# Substitutions in a nanobody against the mercuric resistance operon regulatory protein

The target is a mercuric resistance operon regulatory protein from the Terrabacteria group, possibly a single domain of it.

Target sequence: MTIREVARLFGVSTRTIRYYEELGLVCPERSDGNVRLFGARDLAKLKLIFRGKRFGFSLDEIKEMVLLFDLDRSGRRQLKRTVEYGRQRMAEIDEKIAELEEMKREMNGLLQEFEQKLREKG

Starting nanobody: QVQLQESGGGLVQAGGSLRLSCAASGTSIGLNPTGWYRQAPGKERELVAGIGPIGNTNYADSVKGRFTISRDNAKNTVYLQMNSLKPEDTAVYYCAVVEFSDNGRLTARLYWGQGTQVTVSS

Predicted complex (target, then binder):
């Protein structure tokens, strides 16, 4: 799979894929024409990168997850580290949910108060 | 077992529109990179549109501004809206998905359907 195909399927630019290669996160093989060819392992690493971005992990956390994928063929160390980061991120999300729930309660109370005032003026 | 079934091809006049559909089973298109390839007679297969796991899209220059890829996760279906069609868009169009499996190590496979013919007459 060429860099253009990979970029297109993942919905990113080829510059983004080259950036990850520069960081050592993917290492495609080269064809006779010096064309980057991405295999199954490279696609798996890209999956890890984009999953990490979706959940708000830092670039350093993502690099660590990809490195562990390379070093531990069982996948156990990558999974353990992902669970650790995931639990911390989940706690951050829970805090945001609580903040949004409080905001909603406050808004609902104000709306009820204003609706009552409208009825009294009618 | 991953299966992809394309529909919506046919004969259309230049300047017209078609909407291709690709119904997937055995995999979730919302979690996987998905795209549309096309192959005209005597030409290499070309990936013309892709949508990544986080919803970002990328298009070949030849179709940018005219084609739109989208998906409906509830129906597990990906679409290609093709507008302002040209005779050079005549090809067999293939839906494709990169599926990942995690059987102790993350791996990736590309699946595609049997294709649907699009013919644009001048």
């Amino acid at each position: 799979m060429t860099i253009r195909e990979v970029a297109r399927l993942f919905g990113v630019s080829t510059r983004t894929i080259r950036y990850y290669e520069e960081l050592g996160l993917v290492c495609p093989e080269r064809s006779d024409g010096n064309v980057r060819l991405f295999g199954a392992r490279d696609l798996a690493k890209l999956k890890l990168i984009f999953r990490g971005k979706r959940f708000g992990f830092s670039l350093d956390e993502i690099k660590e997850m990809v490195l562990l994928f390379d070093l531990d063929r069982s996948g156990r160390r990558q999974l353990k580290r992902t669970v650790e980061y995931g639990r911390q991120r989940m706690a951050e999300i829970d805090e945001k949910i609580a903040e949004l729930e409080e905001m909603k309660r406050e808004m609902n109370g104000l709306l009820q108060e204003f609706e009552q005032k409208l009825r009294e003026k009618g | 077992q991953v299966q992809l079934q394309e529909s919506g091809g046919g004969l259309v006049q230049a300047g017209g529109s078609l909407r291709l559909s690709c119904a997937a089973s055995g995999t979730s298109i919302g979690l996987n990179p998905t795209g549309w390839y096309r192959q005209a007679p005597g030409k290499e297969r070309e990936l013309v549109a892709g949508i990544g796991p986080i919803g970002n899209t990328n298009y070949a220059d030849s179709v940018k501004g005219r084609f739109t890829i989208s998906r409906d996760n509830a129906k597990n279906t990906v679409y290609l809206q093709m507008n302002s069609l040209k005779p050079e868009d005549t090809a067999v169009y293939y839906c494709a998905v990169v599926e990942f499996s995690d059987n102790g190590r993350l791996t990736a496979r590309l699946y595609w359907g049997q294709g649907t013919q699009v013919t644009v007459s001048s």

The site is mostly helical. It comprises target residues from M1 to V12, a face running from A40 to F55, and a patch between F69 and Q78. Residues are numbered sequentially along each chain, not by an antibody scheme. All structures and binding effects here are computed, not measured.

1. The first design makes T34→M in CDR1 and N56→T in CDR2. T34 grazes target L9, and N56 rests against target G11. The pair is predicted to bind much more tightly than the start and becomes the running best. M34 stays peripheral, while T56 hydrogen-bonds to the G11 backbone. Binder L31, N32 and P53 gain contacts with target F55, K47 and F50, respectively, although binder G52 loses a backbone hydrogen bond. The loops may settle better, but neither substitution can be credited alone.

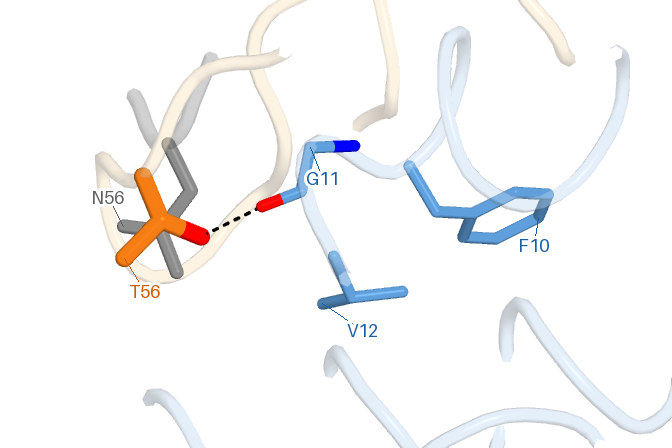
N56→T near target F10, G11 and V12, with the old side chain gray, the new one orange and target residues blue. Dashes in these pictures mark polar contacts in a single prediction; the text counts only contacts that most of the models share.

2. Next come P53→Y in CDR2 and R105→V and T107→F in CDR3. P53 contacts target F50 and R54, R105 skims target F69 and R73, and T107 lies against target A40. Together they are predicted to diminish binding greatly. The complex cannot be modelled reliably, so contacts offer no explanation.

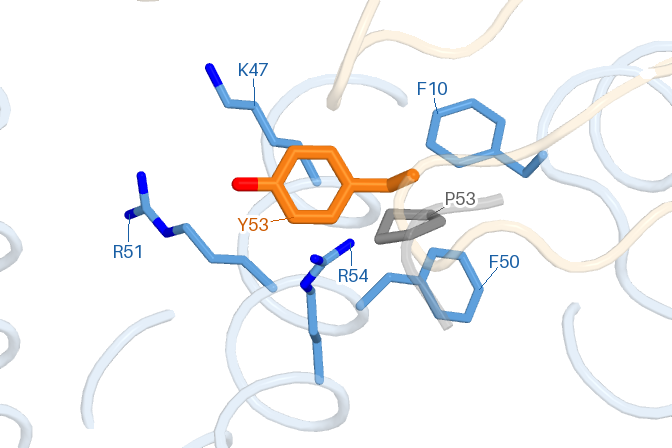
P53→Y beside target K47, F50 and R54.

3. This design combines P53→D, T56→N and L110→F, replacing residues that meet target F50, G11 and L9, respectively. It is predicted to bind much more weakly. D53 forms a salt bridge with target K47, N56 bonds to the target backbone, and F110 reaches target M1, but binder N32 loses its hydrogen bond to K47. Placing a charge beside hydrophobic F50 may cost more than the salt bridge repays.

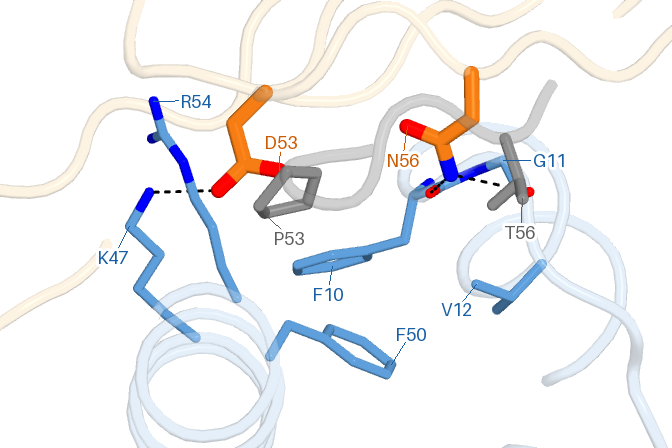
T56→N and P53→D with target G11, K47 and F50.

4. T56→M replaces the hydrogen-bond partner of target G11, and L110→W replaces a CDR3 contact with target L9. Predicted binding is much weaker, and no dependable arrangement emerges. Methionine lacks threonine's hydroxyl and tryptophan needs more room than leucine, so either could contribute.

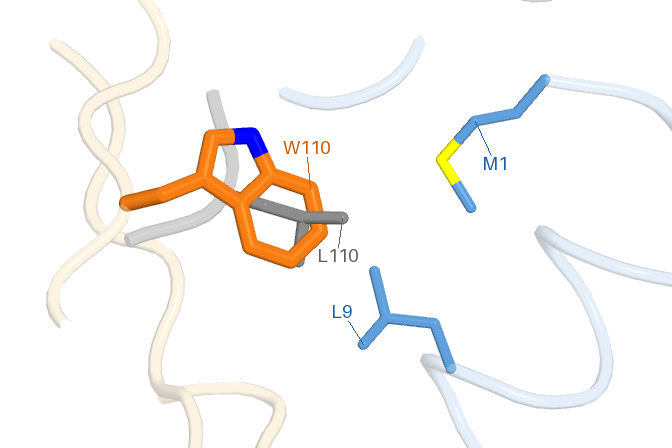
L110→W near target M1 and L9.

5. Here the substitutions are I51→F, T107→V and A108→V. I51, in CDR2, brushes target R8 and L9, and T107 touches target A40. A108 shares a backbone hydrogen bond with A40 and nestles against target L43 and A44. The set is predicted to diminish binding sharply. F51 stays marginal, V107 loses steady contact, and V108 touches A40 and L43 without the hydrogen bond. A branched side chain at 108 may hold the backbones apart.

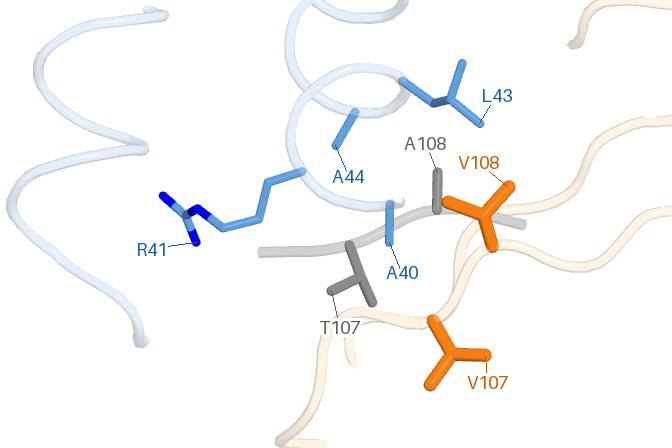
A108→V and T107→V beside target A40, L43 and A44.

6. T57→N changes a CDR2 residue that only grazes target G11. The design is predicted to bind more weakly. N57 is equally peripheral, but binder Y59 loses its hydrogen bond to target R8, and binder E99 its salt bridge to target K47. The effect is probably indirect, perhaps through loop shape.

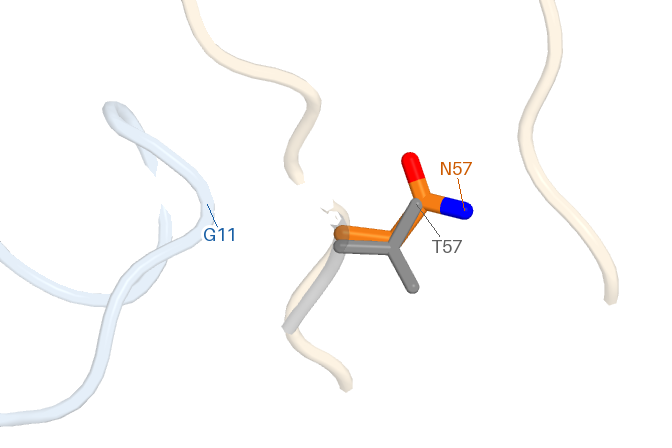
T57→N near target G11.

7. P53→F is paired with R105→D. P53 lies against target F50 and bonds through its backbone to target R54, while R105 skims target F69 and R73. Much weaker binding is predicted. F53 meets target F50 and R51 but lacks the backbone bond, D105 makes only faint contacts, and binder L31 and N32 lose target F55 and K47. The aromatic ring may displace neighboring CDR1.

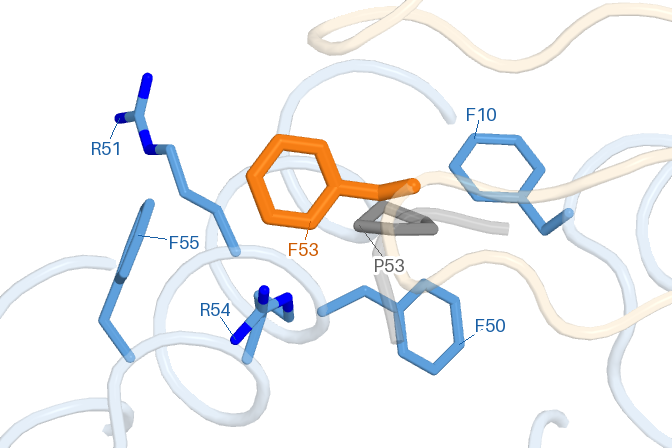
P53→F among target F50, R51 and R54.

8. P33→E alters a CDR1 contact with target L9 and F10, and L106→D a CDR3 contact with target F69. The pair is predicted to diminish binding severely. No trustworthy complex results, plausibly because both put carboxylates against hydrophobic surfaces, where shedding water is costly.

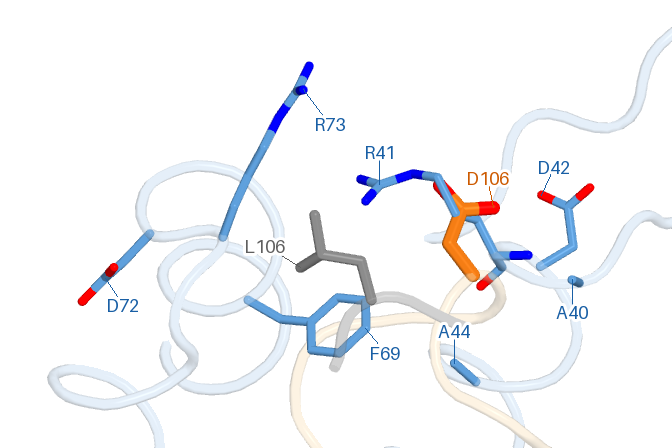
L106→D, laid onto the earlier design's pose, near target A44, F69 and R73.

9. R105→D now appears alone, replacing the arginine at the fringe of target F69 and R73. This design is predicted to bind more tightly and becomes the running best. D105 only brushes target R41 and R73, while the backbone of binder L106 gains a hydrogen bond to R41. An acid likely suits these arginines better than another positive charge does. The result also points to P53→F as the liability in design 7.

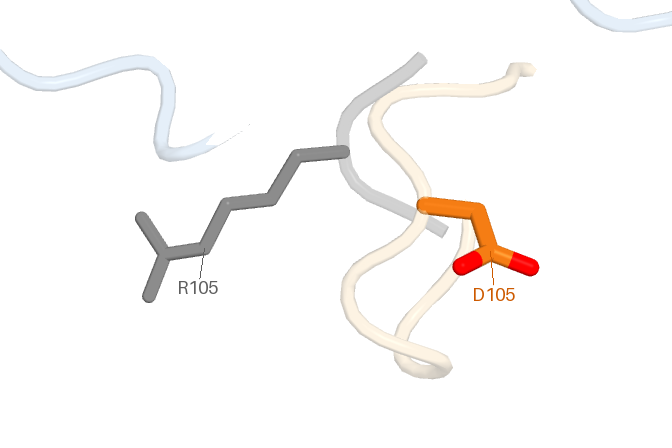
R105→D, with the old binder laid onto the new pose.

10. G50→E adds a side chain in CDR2 where glycine lightly touches target R8, L9 and G11. Binding is predicted to be far weaker, and the nanobody cannot be placed with confidence. Although R8 offers an opposite charge, there may simply be no room for glutamate.

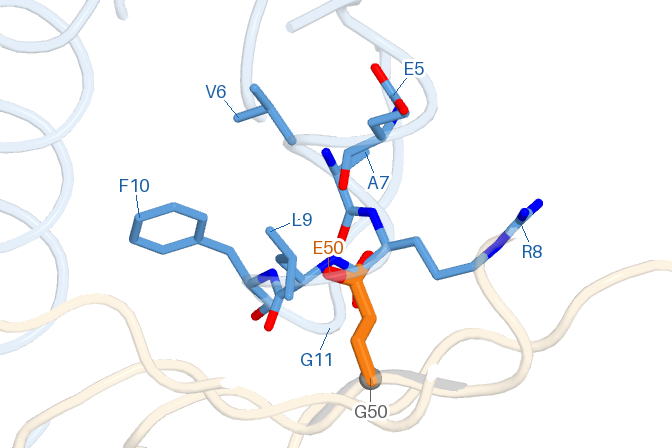
G50→E, laid onto the earlier design's pose, beside target R8, L9 and G11.

11. This design makes L31→W, P53→I and D105→E. L31 touches target F55, P53 touches target F50, and D105 hovers near target R41 and R73. The combination is predicted to boost binding, and all three carry into the running best. W31 spreads across target R51, R54 and F55. I53 contacts target K47, F50 and R54, with a backbone bond to R54, and E105 forms salt bridges with R41 and R73. Broader packing and glutamate's longer reach probably help, though their shares are not separated.

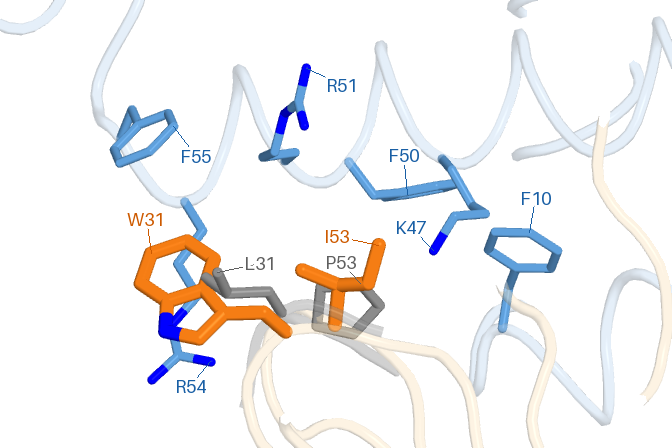
P53→I and L31→W with target K47, F50, R51, R54 and F55.

12. W31→L comes with A108→K. W31 covers target R51, R54 and F55, while A108 sits against target A40, L43 and A44. The prediction is weaker binding. L31 keeps F55 and bonds to R51 through its backbone, K108 finds no steady partner, and binder E105 loses its bridge to target R41. Both reduced packing at 31 and crowding at 108 are plausible causes.

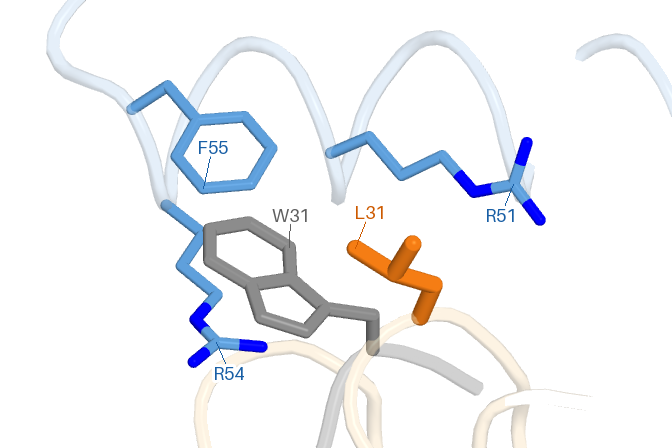
W31→L beside target R51, R54 and F55.

13. G52→S changes a CDR2 glycine in light contact with target L9, F10 and G11. It is predicted to diminish binding. S52 rests against F10, but binder T56 loses its hydrogen bond to G11, and binder I53 loses target K47. Even a small side chain seems enough to shift this loop.

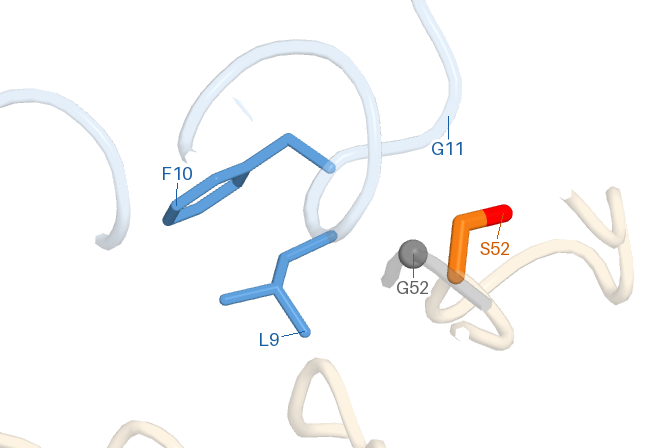
G52→S near target L9, F10 and G11.

14. G30→I alters a CDR1 residue whose backbone hydrogen-bonds to target R54. Predicted binding is essentially unchanged, and the running best keeps glycine. I30 makes the same bond, suggesting that the backbone matters more here than the side chain.

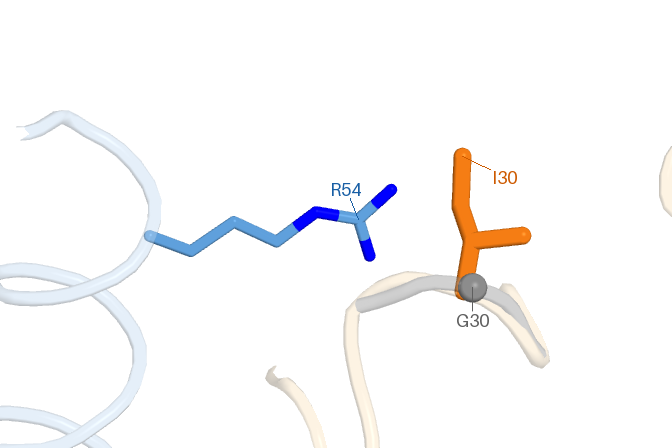
G30→I near target R54.

15. W31→R replaces the ring lying across target R51, R54 and F55. The design is predicted to bind far more weakly. R31 merely grazes target K47 and R54, and binder N32 loses its bond to K47. Arginine likely gives up broad packing while bringing positive charge into an already positive patch.

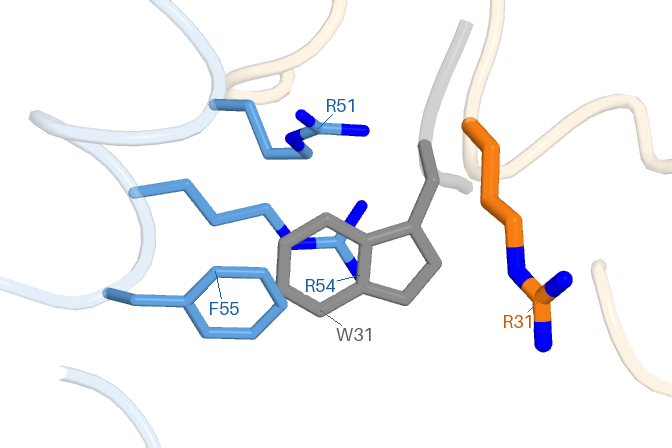
W31→R beside target R51, R54 and F55.

16. P33→D and A108→V replace the proline against target F10 and the alanine against target A40, L43 and A44. They are predicted to diminish binding greatly, leaving no reliable model of the complex. A charge beside F10 and extra bulk at 108 could each be responsible.

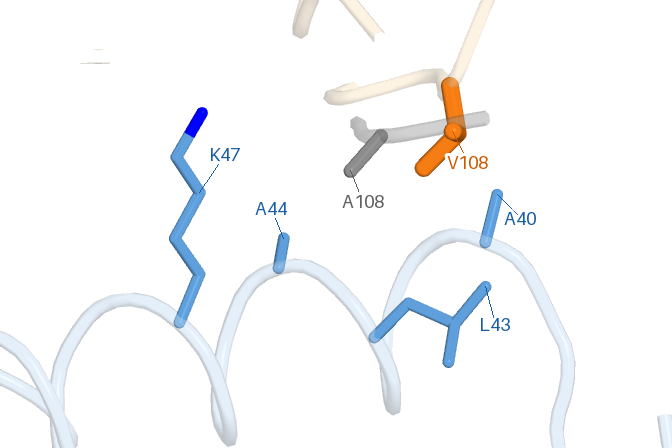
A108→V near target A40, L43, A44 and K47.

17. W31→Y, P33→M and G52→I arrive together. W31 covers target R51, R54 and F55, P33 meets target F10, and G52 skims target L9 to G11. Far weaker binding is predicted. The binding geometry is uncertain, so crowding at 33 and 52, or a smaller ring at 31, are only possible explanations.

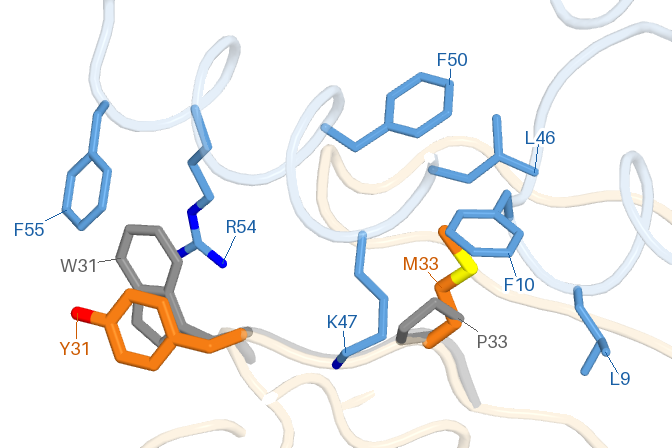
W31→Y and P33→M, laid onto the earlier design's pose, near target F10, R54 and F55.

18. P33→L alone changes the CDR1 proline resting on target F10. This design is predicted to bind much more weakly. L33 touches target L9 and F10, but binder N32 loses its hydrogen bond to target K47, and framework Y37 loses target E5. Proline's compact, rigid ring may set the loop's position in a way that leucine cannot.

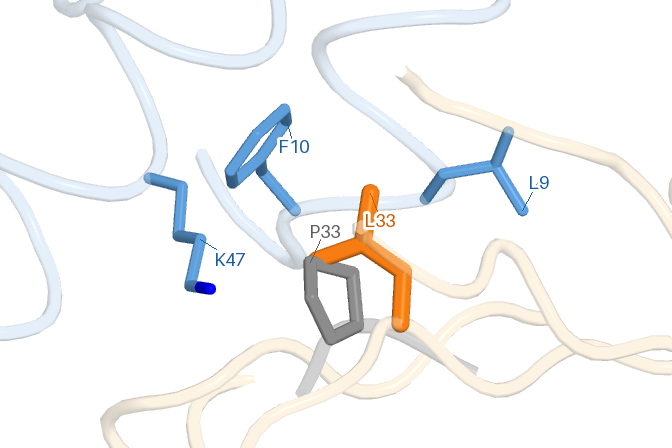
P33→L beside target L9, F10 and K47.

The overall best is design 11, which is predicted to bind much more tightly than the start. Relative to the start, it carries L31→W, T34→M, P53→I, N56→T and R105→E.

Final nanobody: QVQLQESGGGLVQAGGSLRLSCAASGTSIGWNPMGWYRQAPGKERELVAGIGIIGTTNYADSVKGRFTISRDNAKNTVYLQMNSLKPEDTAVYYCAVVEFSDNGELTARLYWGQGTQVTVSS

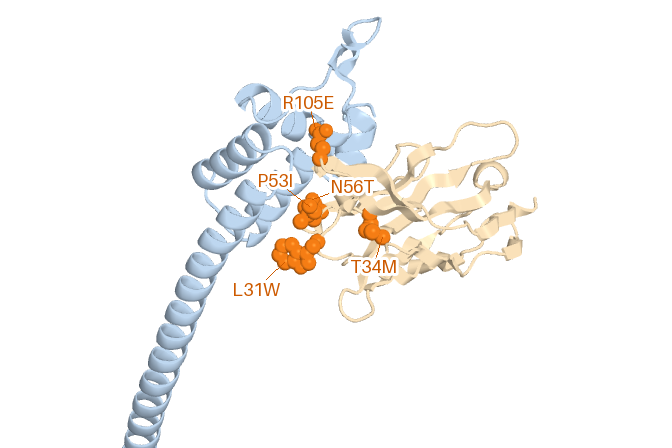
The final complex, with the target pale blue, the binder pale orange and side chains that differ from the start as orange spheres.

Against this target, the predictions favor a broad aromatic residue at binder position 31 and a branched aliphatic one at 53, together covering the target helix from K47 to F55. They favor an acid at 105, facing target R41 and R73. Threonine at 56 bonds to the target G11 backbone, though its benefit is not separated from that of binder M34. Binder F100, L106 and L110 supply hydrophobic contacts, N32 and E99 engage target K47, and Y37, L47 and N58 hold the target's N-terminal stretch.

The predictions also favor keeping binder P33, G50, G52 and T57 and, on evidence from combined substitutions only, the small A108. They argue against positive charge at 31 or 105, an aromatic ring at 53, acids against hydrophobic patches, and added bulk where the two backbones approach closely.